Biochemist: How does a nanobody grip a surface where greasy side chains lie among charged groups and backbone atoms that need polar partners? That is the problem on this Bacillales acetyltransferase, a ribosomal protein N-acetylase.

The target sequence: MAQIFTDRLLLMKCPLDLAKSIILNRKELEERSPIFIPSDWPSIQLKSILPYYIEMLEKAPRTDNLQIWLIIDAYERKLIGSIRLKCFPNDAKTIDLGYEIIASYRNQGFGYEAVQAVADWLFKSGNAMKITAECEQTNMASIRILEKLGMRRIAKEAPFLKWELR

The starting nanobody: QVQLVESGGGLVQVGGSLRLSCVVSGSFRPDSTMGWYRQAPGKRREMVADILFFGLADYAGSVKGRFTISRDNAKKTSYLQMNNVKPEDTGVYYCRLLGLDDYWGQGTQVTVSS

In silico complex, binder last:
């Protein structure tokens, strides 16, 4: 089981059974889960890709075309967000990164802490030579995090800014 | 300061059962993952099972359904229950404590005989 530890967080790939439960049996999952799963997770955006993630894991469990990493506050035993990693068929060493943090945990350095750890892991493991991201041009919180990570803005395709880290 | 001590290894007949224990001493991070790895002669050390601090477990495909990992956080102990053992389960079994730091035990021999 792939795991990344930070000062405050445990990061781990979303297991197949958890992904299925989020879609099919959310209430039962919340009752039996050893960690608290907040009502505002997953986002609409993440929920829209969960069916593809489930199908991919069932058909080709060794593929890394799409990864979902859970962000867990281990001390509070609480899921606080997720990181999505997507590679491209024509360039497996370029990884597109998206992330989300639940509202109550924003602006406390958790987003930066989580994304920095995954980025470092991707480069050190040789799984990525380049990381890309995009955010809306009005999303100042994401802009600050991406700049703090050392990402360079490489394009503006309104309303989105495109970023790169190598 | 952190030490891991395995016990419970030995000789077991094909189809039999064995329970390994790993006691962790010293101060370690409470969100650390406990695991069991094994190394057969002439092979690389491989993961057998991991268990997170809140009880979520993962298994190698070759042992899924036969082995069970558990942990007792109050006793700082992990357990590997090995059922329906096969000759290919023979090897040295190492417990692991993984967090910001990575600690290993000295290993305990498991030998499966016909």

Structural biologist: All structures and binding effects here are computed, with nothing measured. Numbering runs sequentially along each chain, without an antibody scheme.

Biochemist: True or false: the nanobody's Thr33→Leu mutant would outperform the starting design.

Structural biologist: False, it is predicted to underperform. Thr33 in CDR1 lies against target Gln3 and hydrogen-bonds to it. Leucine is bulkier and has no hydroxyl, which may be why the mutant has no reliable pose.

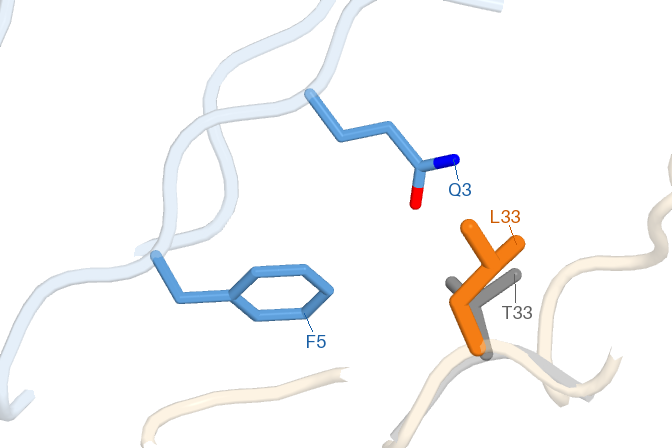
Thr33→Leu is overlaid on the earlier pose, with the old side chain gray, the new one orange, and target Gln3 and Phe5 blue. Each close-up shows one of several predicted models, with close polar atoms joined by dashes; only those that persist from model to model count as bonds in the text.

Biochemist: Would Asp31→Gly, Phe54→Trp, Asp58→Gly and Leu100→Ala mature affinity?

Structural biologist: No, they erode predicted affinity. Three shorten side chains that touch target Phe5, Ala74 or Met1, while tryptophan enlarges the ring against target Pro34, Ile35 and Ile72. Lost packing or crowding could contribute, but the mutant's placement is uncertain.

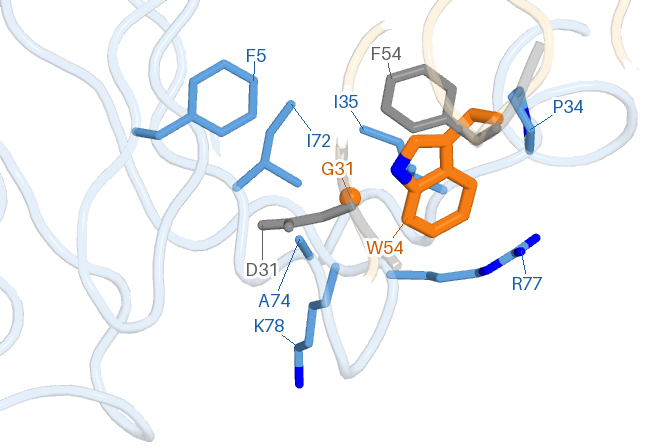
Phe54→Trp and Asp31→Gly are overlaid on the earlier pose near target Phe5, Pro34, Ile35 and Ala74.

Biochemist: What do Asp50→Ser, Phe53→Leu, Asp58→Glu and Leu98→Asp do to affinity?

Structural biologist: They lower it in the prediction, and no convincing complex emerges. The nanobody loses a ring that rests on target Leu10, Ala74 and Arg77, and gains a charge beside the target's nonpolar Phe5. Either might be costly.

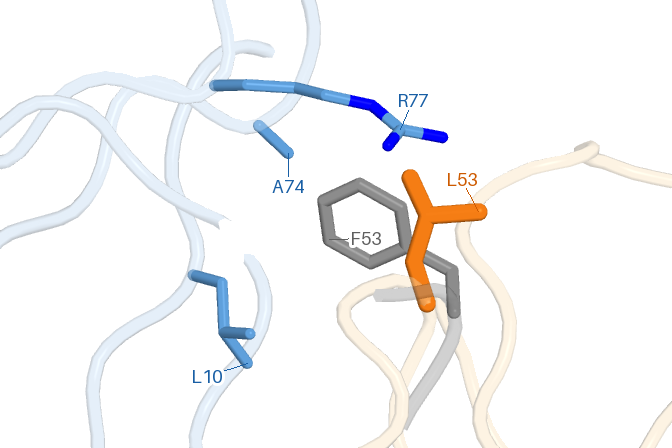
Phe53→Leu is overlaid on the earlier pose beside target Leu10, Ala74 and Arg77.

Biochemist: Does Gly99→Val hurt or help binding?

Structural biologist: It is expected to hurt. Gly99 in CDR3 only grazes target Phe5. Valine may lack room or restrict the loop's backbone, but without a dependable pose the contacts cannot say.

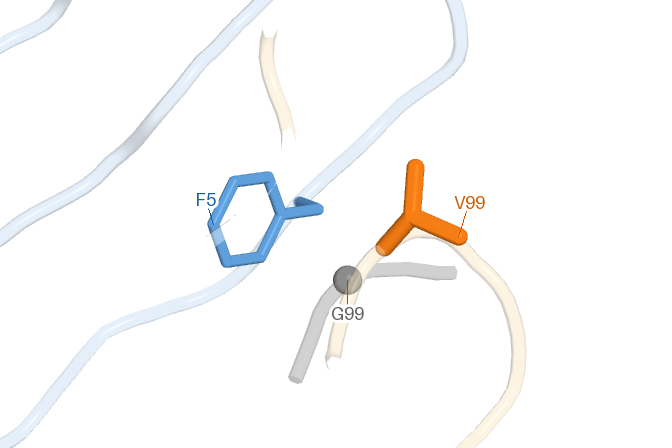
Gly99→Val is shown beside target Phe5.

Biochemist: True or false: Thr33→Ser, Phe54→Leu, Asp58→Val and Leu100→Asp would beat the current lead.

Structural biologist: False, modelled binding is weaker, with no settled orientation. Shrinking the side chain against target Pro34 and Ile35, or putting a carboxylate against target Phe5, could spoil nonpolar packing. No mutation can be blamed individually.

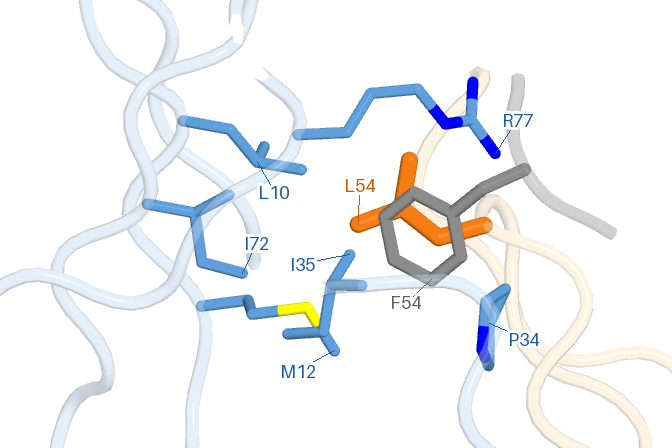
Phe54→Leu is shown with target Pro34, Ile35 and Ile72.

Biochemist: Would Pro30→Thr, Leu52→His, Phe53→Ala and Phe54→Pro count as affinity-maturing?

Structural biologist: No, computed affinity falls. Pro30 normally meets target Tyr75, and Leu52 meets target Met1, Gln3 and Met12. Making both more polar while removing both CDR2 phenylalanines probably strips away much hydrophobic contact, though the new arrangement is unresolved.

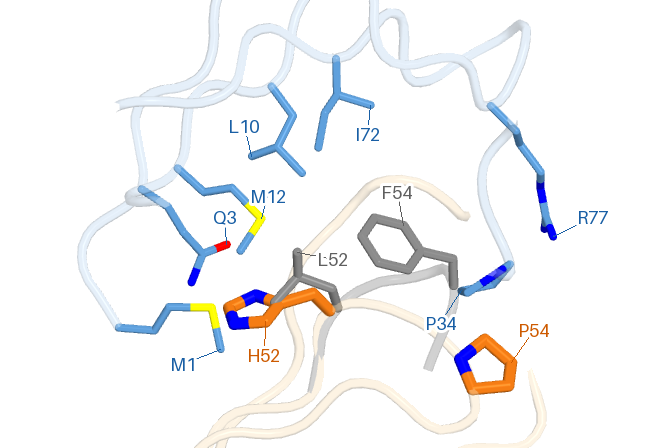
Leu52→His and Phe54→Pro are overlaid on the earlier pose near target Met1, Gln3, Met12 and Pro34.

Biochemist: How do Arg29→Lys, Asp31→Gly, Asp50→Leu and Leu52→Ile affect affinity?

Structural biologist: They are predicted to lower it. Arg29 hydrogen-bonds to the target backbone at Thr6 and Asp7, which lysine may not reproduce, and glycine gives up a side chain touching target Phe5 and Ala74. The mutant's own contacts remain unclear.

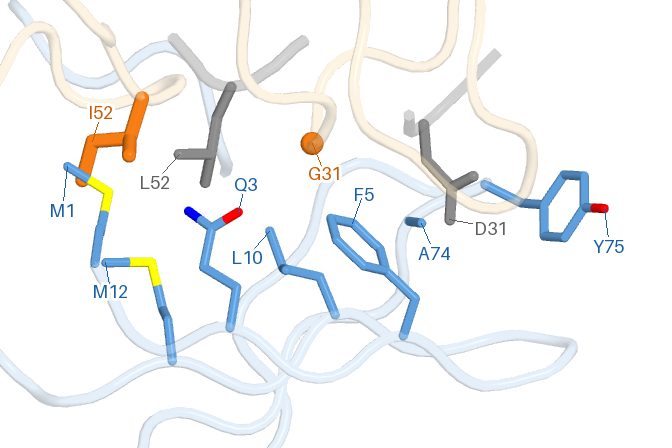
Leu52→Ile and Asp31→Gly are shown with target Gln3, Phe5, Met12 and Ala74.

Biochemist: Say whether Thr33→Ala, Asp50→Gly, Leu56→Phe and Asp58→Asn hurt or help.

Structural biologist: They hurt predicted binding and leave the pose in doubt. Alanine cannot keep the hydrogen bond to target Gln3, and phenylalanine may fit poorly where Leu56 meets target Met12. The starting design remains the current lead.

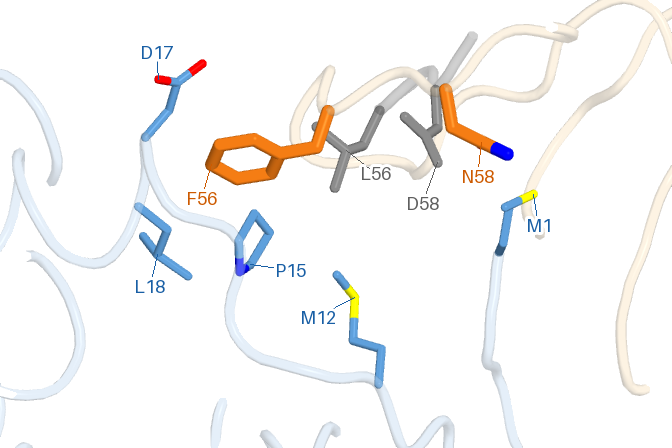
Leu56→Phe and Asp58→Asn are shown with target Met1 and Met12.

Biochemist: True or false: Asp31→Asn, Ser32→Thr, Phe53→Tyr and Leu98→His would outperform it.

Structural biologist: True, this mutant is predicted to bind better and becomes the current lead. Asn31 retains contact with target Phe5 and Ala74, adds Tyr75, and hydrogen-bonds to the target's Leu9 backbone. Its amide can donate a hydrogen bond where aspartate cannot, which may suit that backbone. His98 rests against target Phe5, which leucine only brushed, and Thr32 newly grazes it. Tyr53 loses the old ring's packing, keeping just a faint touch on target Arg77.

Elsewhere, Arg29 gains a salt bridge with target Asp7 and loses its bond to the Thr6 backbone. Phe54 gains target Leu10 and Arg77, while Leu52 leaves target Met12. The four mutations cannot be credited separately.

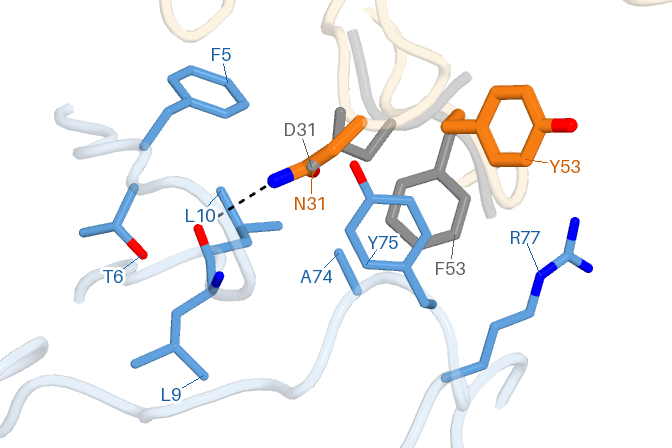
Asp31→Asn and Phe53→Tyr are shown with target Phe5, Leu9, Ala74, Tyr75 and Arg77.

Biochemist: Would Leu56→Ile mature that design's affinity?

Structural biologist: No, predicted affinity drops sharply, and no trustworthy pose remains. Leu56 lies against target Met12. Isoleucine is similarly greasy but branches nearer the backbone, so shape may matter, although that contact hardly explains so large a loss.

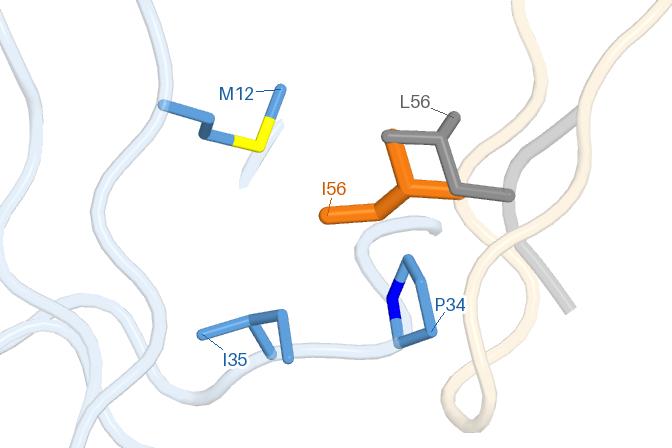
Leu56→Ile is shown with target Met12, Pro34 and Ile35.

Biochemist: What do Arg29→Tyr, Phe54→Gln, His98→Ile and Leu100→Lys do to affinity?

Structural biologist: They greatly lower computed affinity, leaving the binding mode undefined. Tyrosine cannot form the salt bridge to target Asp7, and polar glutamine is probably a poor substitute for a ring among target Leu10, Pro34, Ile35 and Arg77.

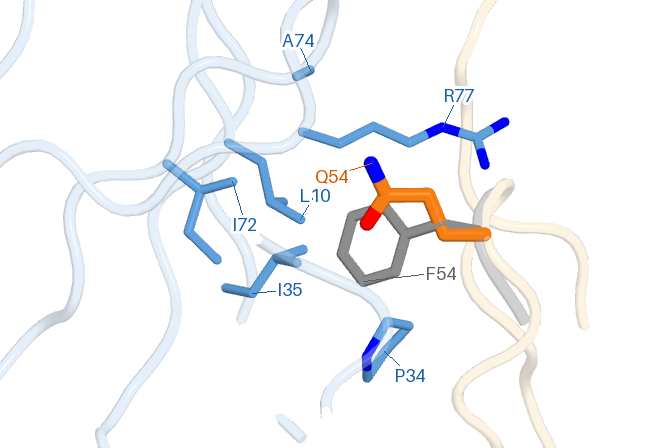
Phe54→Gln is overlaid on the earlier pose among target Leu10, Pro34, Ile35 and Arg77.

Biochemist: Does Asn31→Leu hurt or help?

Structural biologist: It hurts modelled binding badly, and the nanobody cannot be placed reliably. Leucine is about asparagine's size, but its side chain cannot hydrogen-bond to the target's Leu9 backbone. This single change suggests that the amide matters beyond filling space.

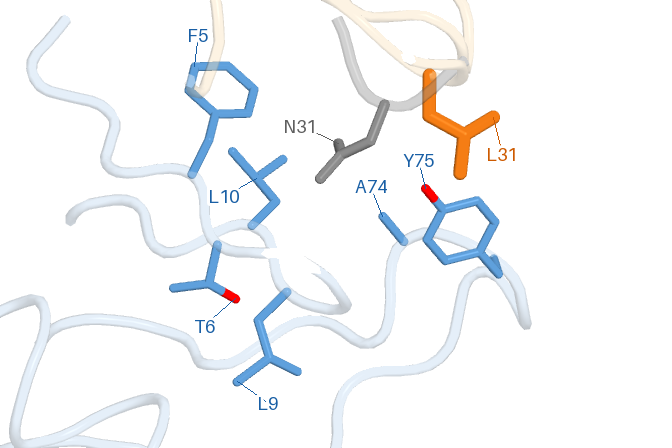
Asn31→Leu is overlaid on the earlier pose near target Phe5, Leu9, Ala74 and Tyr75.

Biochemist: True or false: Asp50→Leu, Leu52→Asn, Phe54→Ile and Leu100→Pro would beat the current lead.

Structural biologist: False, they are expected to do far worse, with no credible pose. In the current lead, Asp50 hydrogen-bonds to target Gln3, Leu52 meets target Leu10, and Leu100 touches target Thr6. The changes at 50 and 52 plausibly mismatch their partners' polarity, while Phe54's ring disappears and proline may distort CDR3.

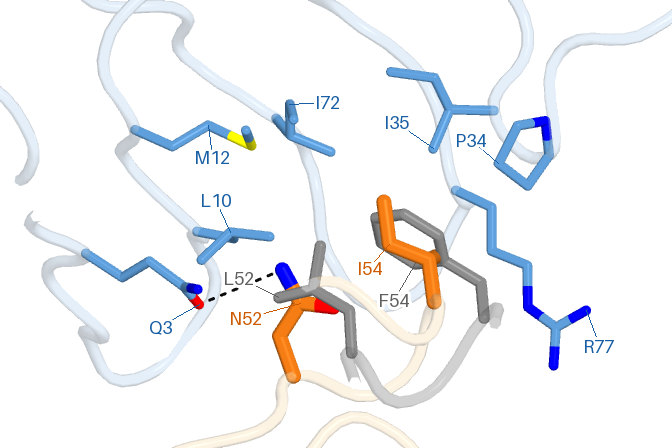
Phe54→Ile and Leu52→Asn are shown with target Gln3, Leu10, Pro34 and Ile35.

Biochemist: Would Thr33→Ser alone be affinity-maturing?

Structural biologist: Yes, predicted affinity rises, making this the current lead. Serine keeps the hydrogen bond to target Gln3 while shedding threonine's methyl and its packing there. Leu52 gains contact with target Phe5, and Tyr53 gains a hydrogen bond to the target's Ala74 backbone. Perhaps the smaller residue lets CDR2 settle closer. The same mutation appeared in an earlier losing combination, so a group's result need not apply to each member.

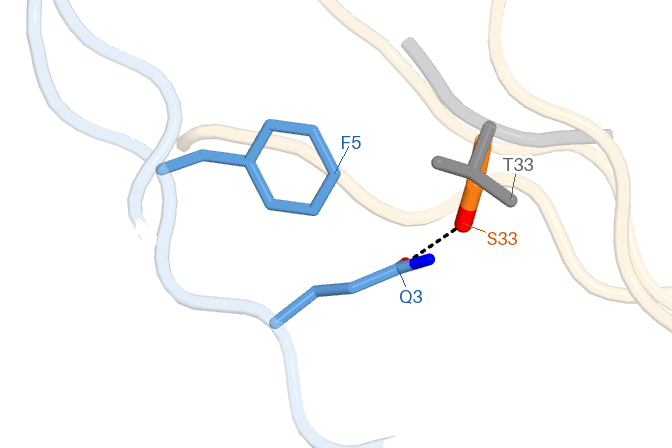
Thr33→Ser is shown with target Gln3 and Phe5.

Biochemist: What happens to affinity with Arg29→Lys, Asn31→Ile, Ser33→Phe and Asp58→Met?

Structural biologist: It falls steeply in the prediction. The last three remove side chains that hydrogen-bond to the target's Leu9 backbone, Gln3 and Met1 backbone, respectively. Phenylalanine may also crowd position 33, though the mutant's geometry is uncertain.

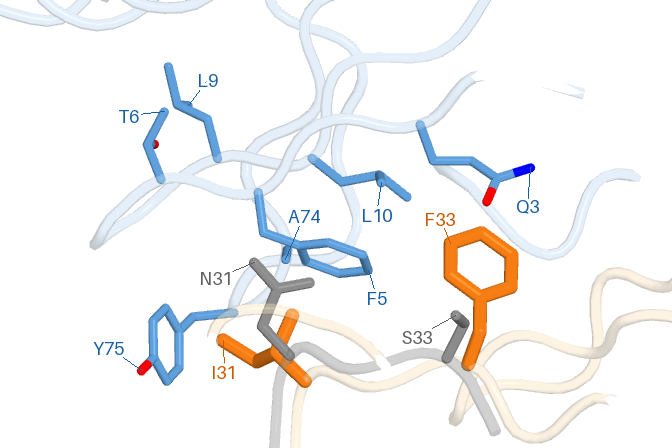
Asn31→Ile and Ser33→Phe are shown with target Gln3, Phe5, Leu9 and Ala74.

Biochemist: Do Asn31→Asp, Leu52→Ile, Phe54→Ala and Leu100→Gln hurt or help?

Structural biologist: They hurt predicted binding severely and yield no clear pose. Aspartate removes the amide facing the target's Leu9 backbone, and alanine is probably too small to cover target Leu10, Pro34, Ile35 and Arg77. The other mutations may contribute too.

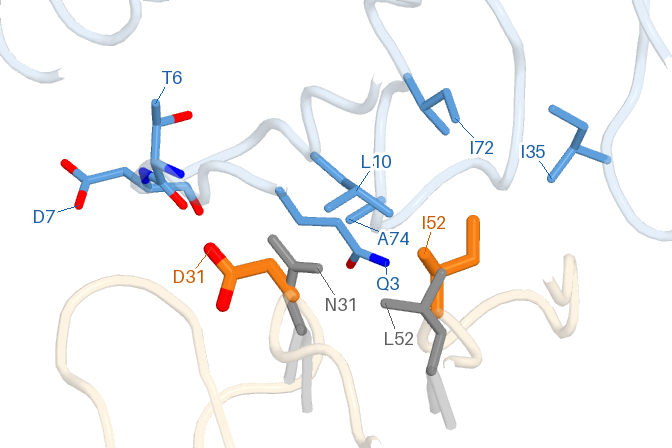
Asn31→Asp and Leu52→Ile are shown with target Gln3, Leu10 and Ala74.

Biochemist: True or false: Asp58→Asn would outperform the current lead.

Structural biologist: False, they are predicted roughly to tie, so Asp58 stays. It lies against target Met1 and hydrogen-bonds to its backbone, whereas asparagine merely skims target Met1 and Gln3. That bond appears to add little, perhaps because water competes for it.

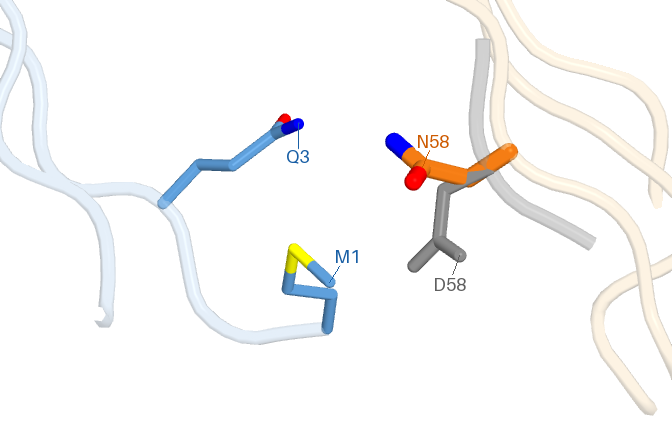
Asp58→Asn is shown with target Met1 and Gln3.

Biochemist: Which design comes out best overall?

Structural biologist: The one carrying Asp31→Asn, Ser32→Thr, Thr33→Ser, Phe53→Tyr and Leu98→His. It is predicted to bind far better than the start, with moderate confidence in its interface.

Its sequence: QVQLVESGGGLVQVGGSLRLSCVVSGSFRPNTSMGWYRQAPGKRREMVADILYFGLADYAGSVKGRFTISRDNAKKTSYLQMNNVKPEDTGVYYCRLHGLDDYWGQGTQVTVSS

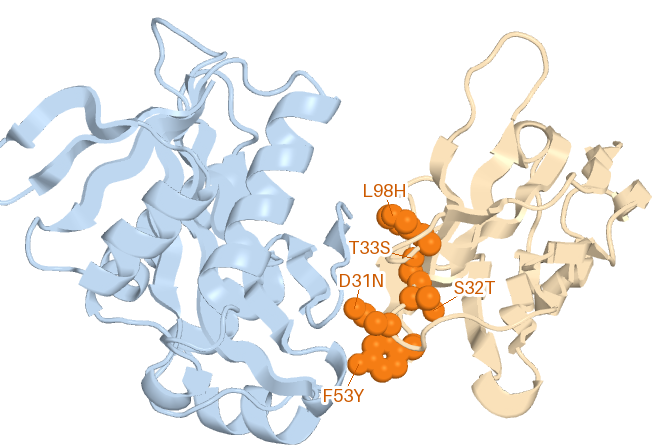
The final complex shows the target in pale blue, the nanobody in pale orange, and side chains that differ from the start as orange spheres.

Biochemist: So what does this target want from a binder?

Structural biologist: The predictions favor precise polar contacts beside hydrophobic packing. In CDR1, that means an amide at 31 for the target's Leu9 backbone and a small hydroxyl side chain at 33 for target Gln3. In CDR2, leucine at 56 suits target Met12. Single mutations support these choices.

Evidence from combinations is less direct. It favors arginine at 29 for target Asp7, leucine at 52 for target Phe5 and Leu10, tyrosine at 53 for the target's Ala74 backbone, phenylalanine at 54 for the patch around target Pro34 and Ile35, and histidine at 98 against target Phe5.

Position 58 tolerates asparagine. The predictions argue against greasy replacements at 31 or 33, against isoleucine at 56, and, more tentatively, against giving up the phenylalanine at 54.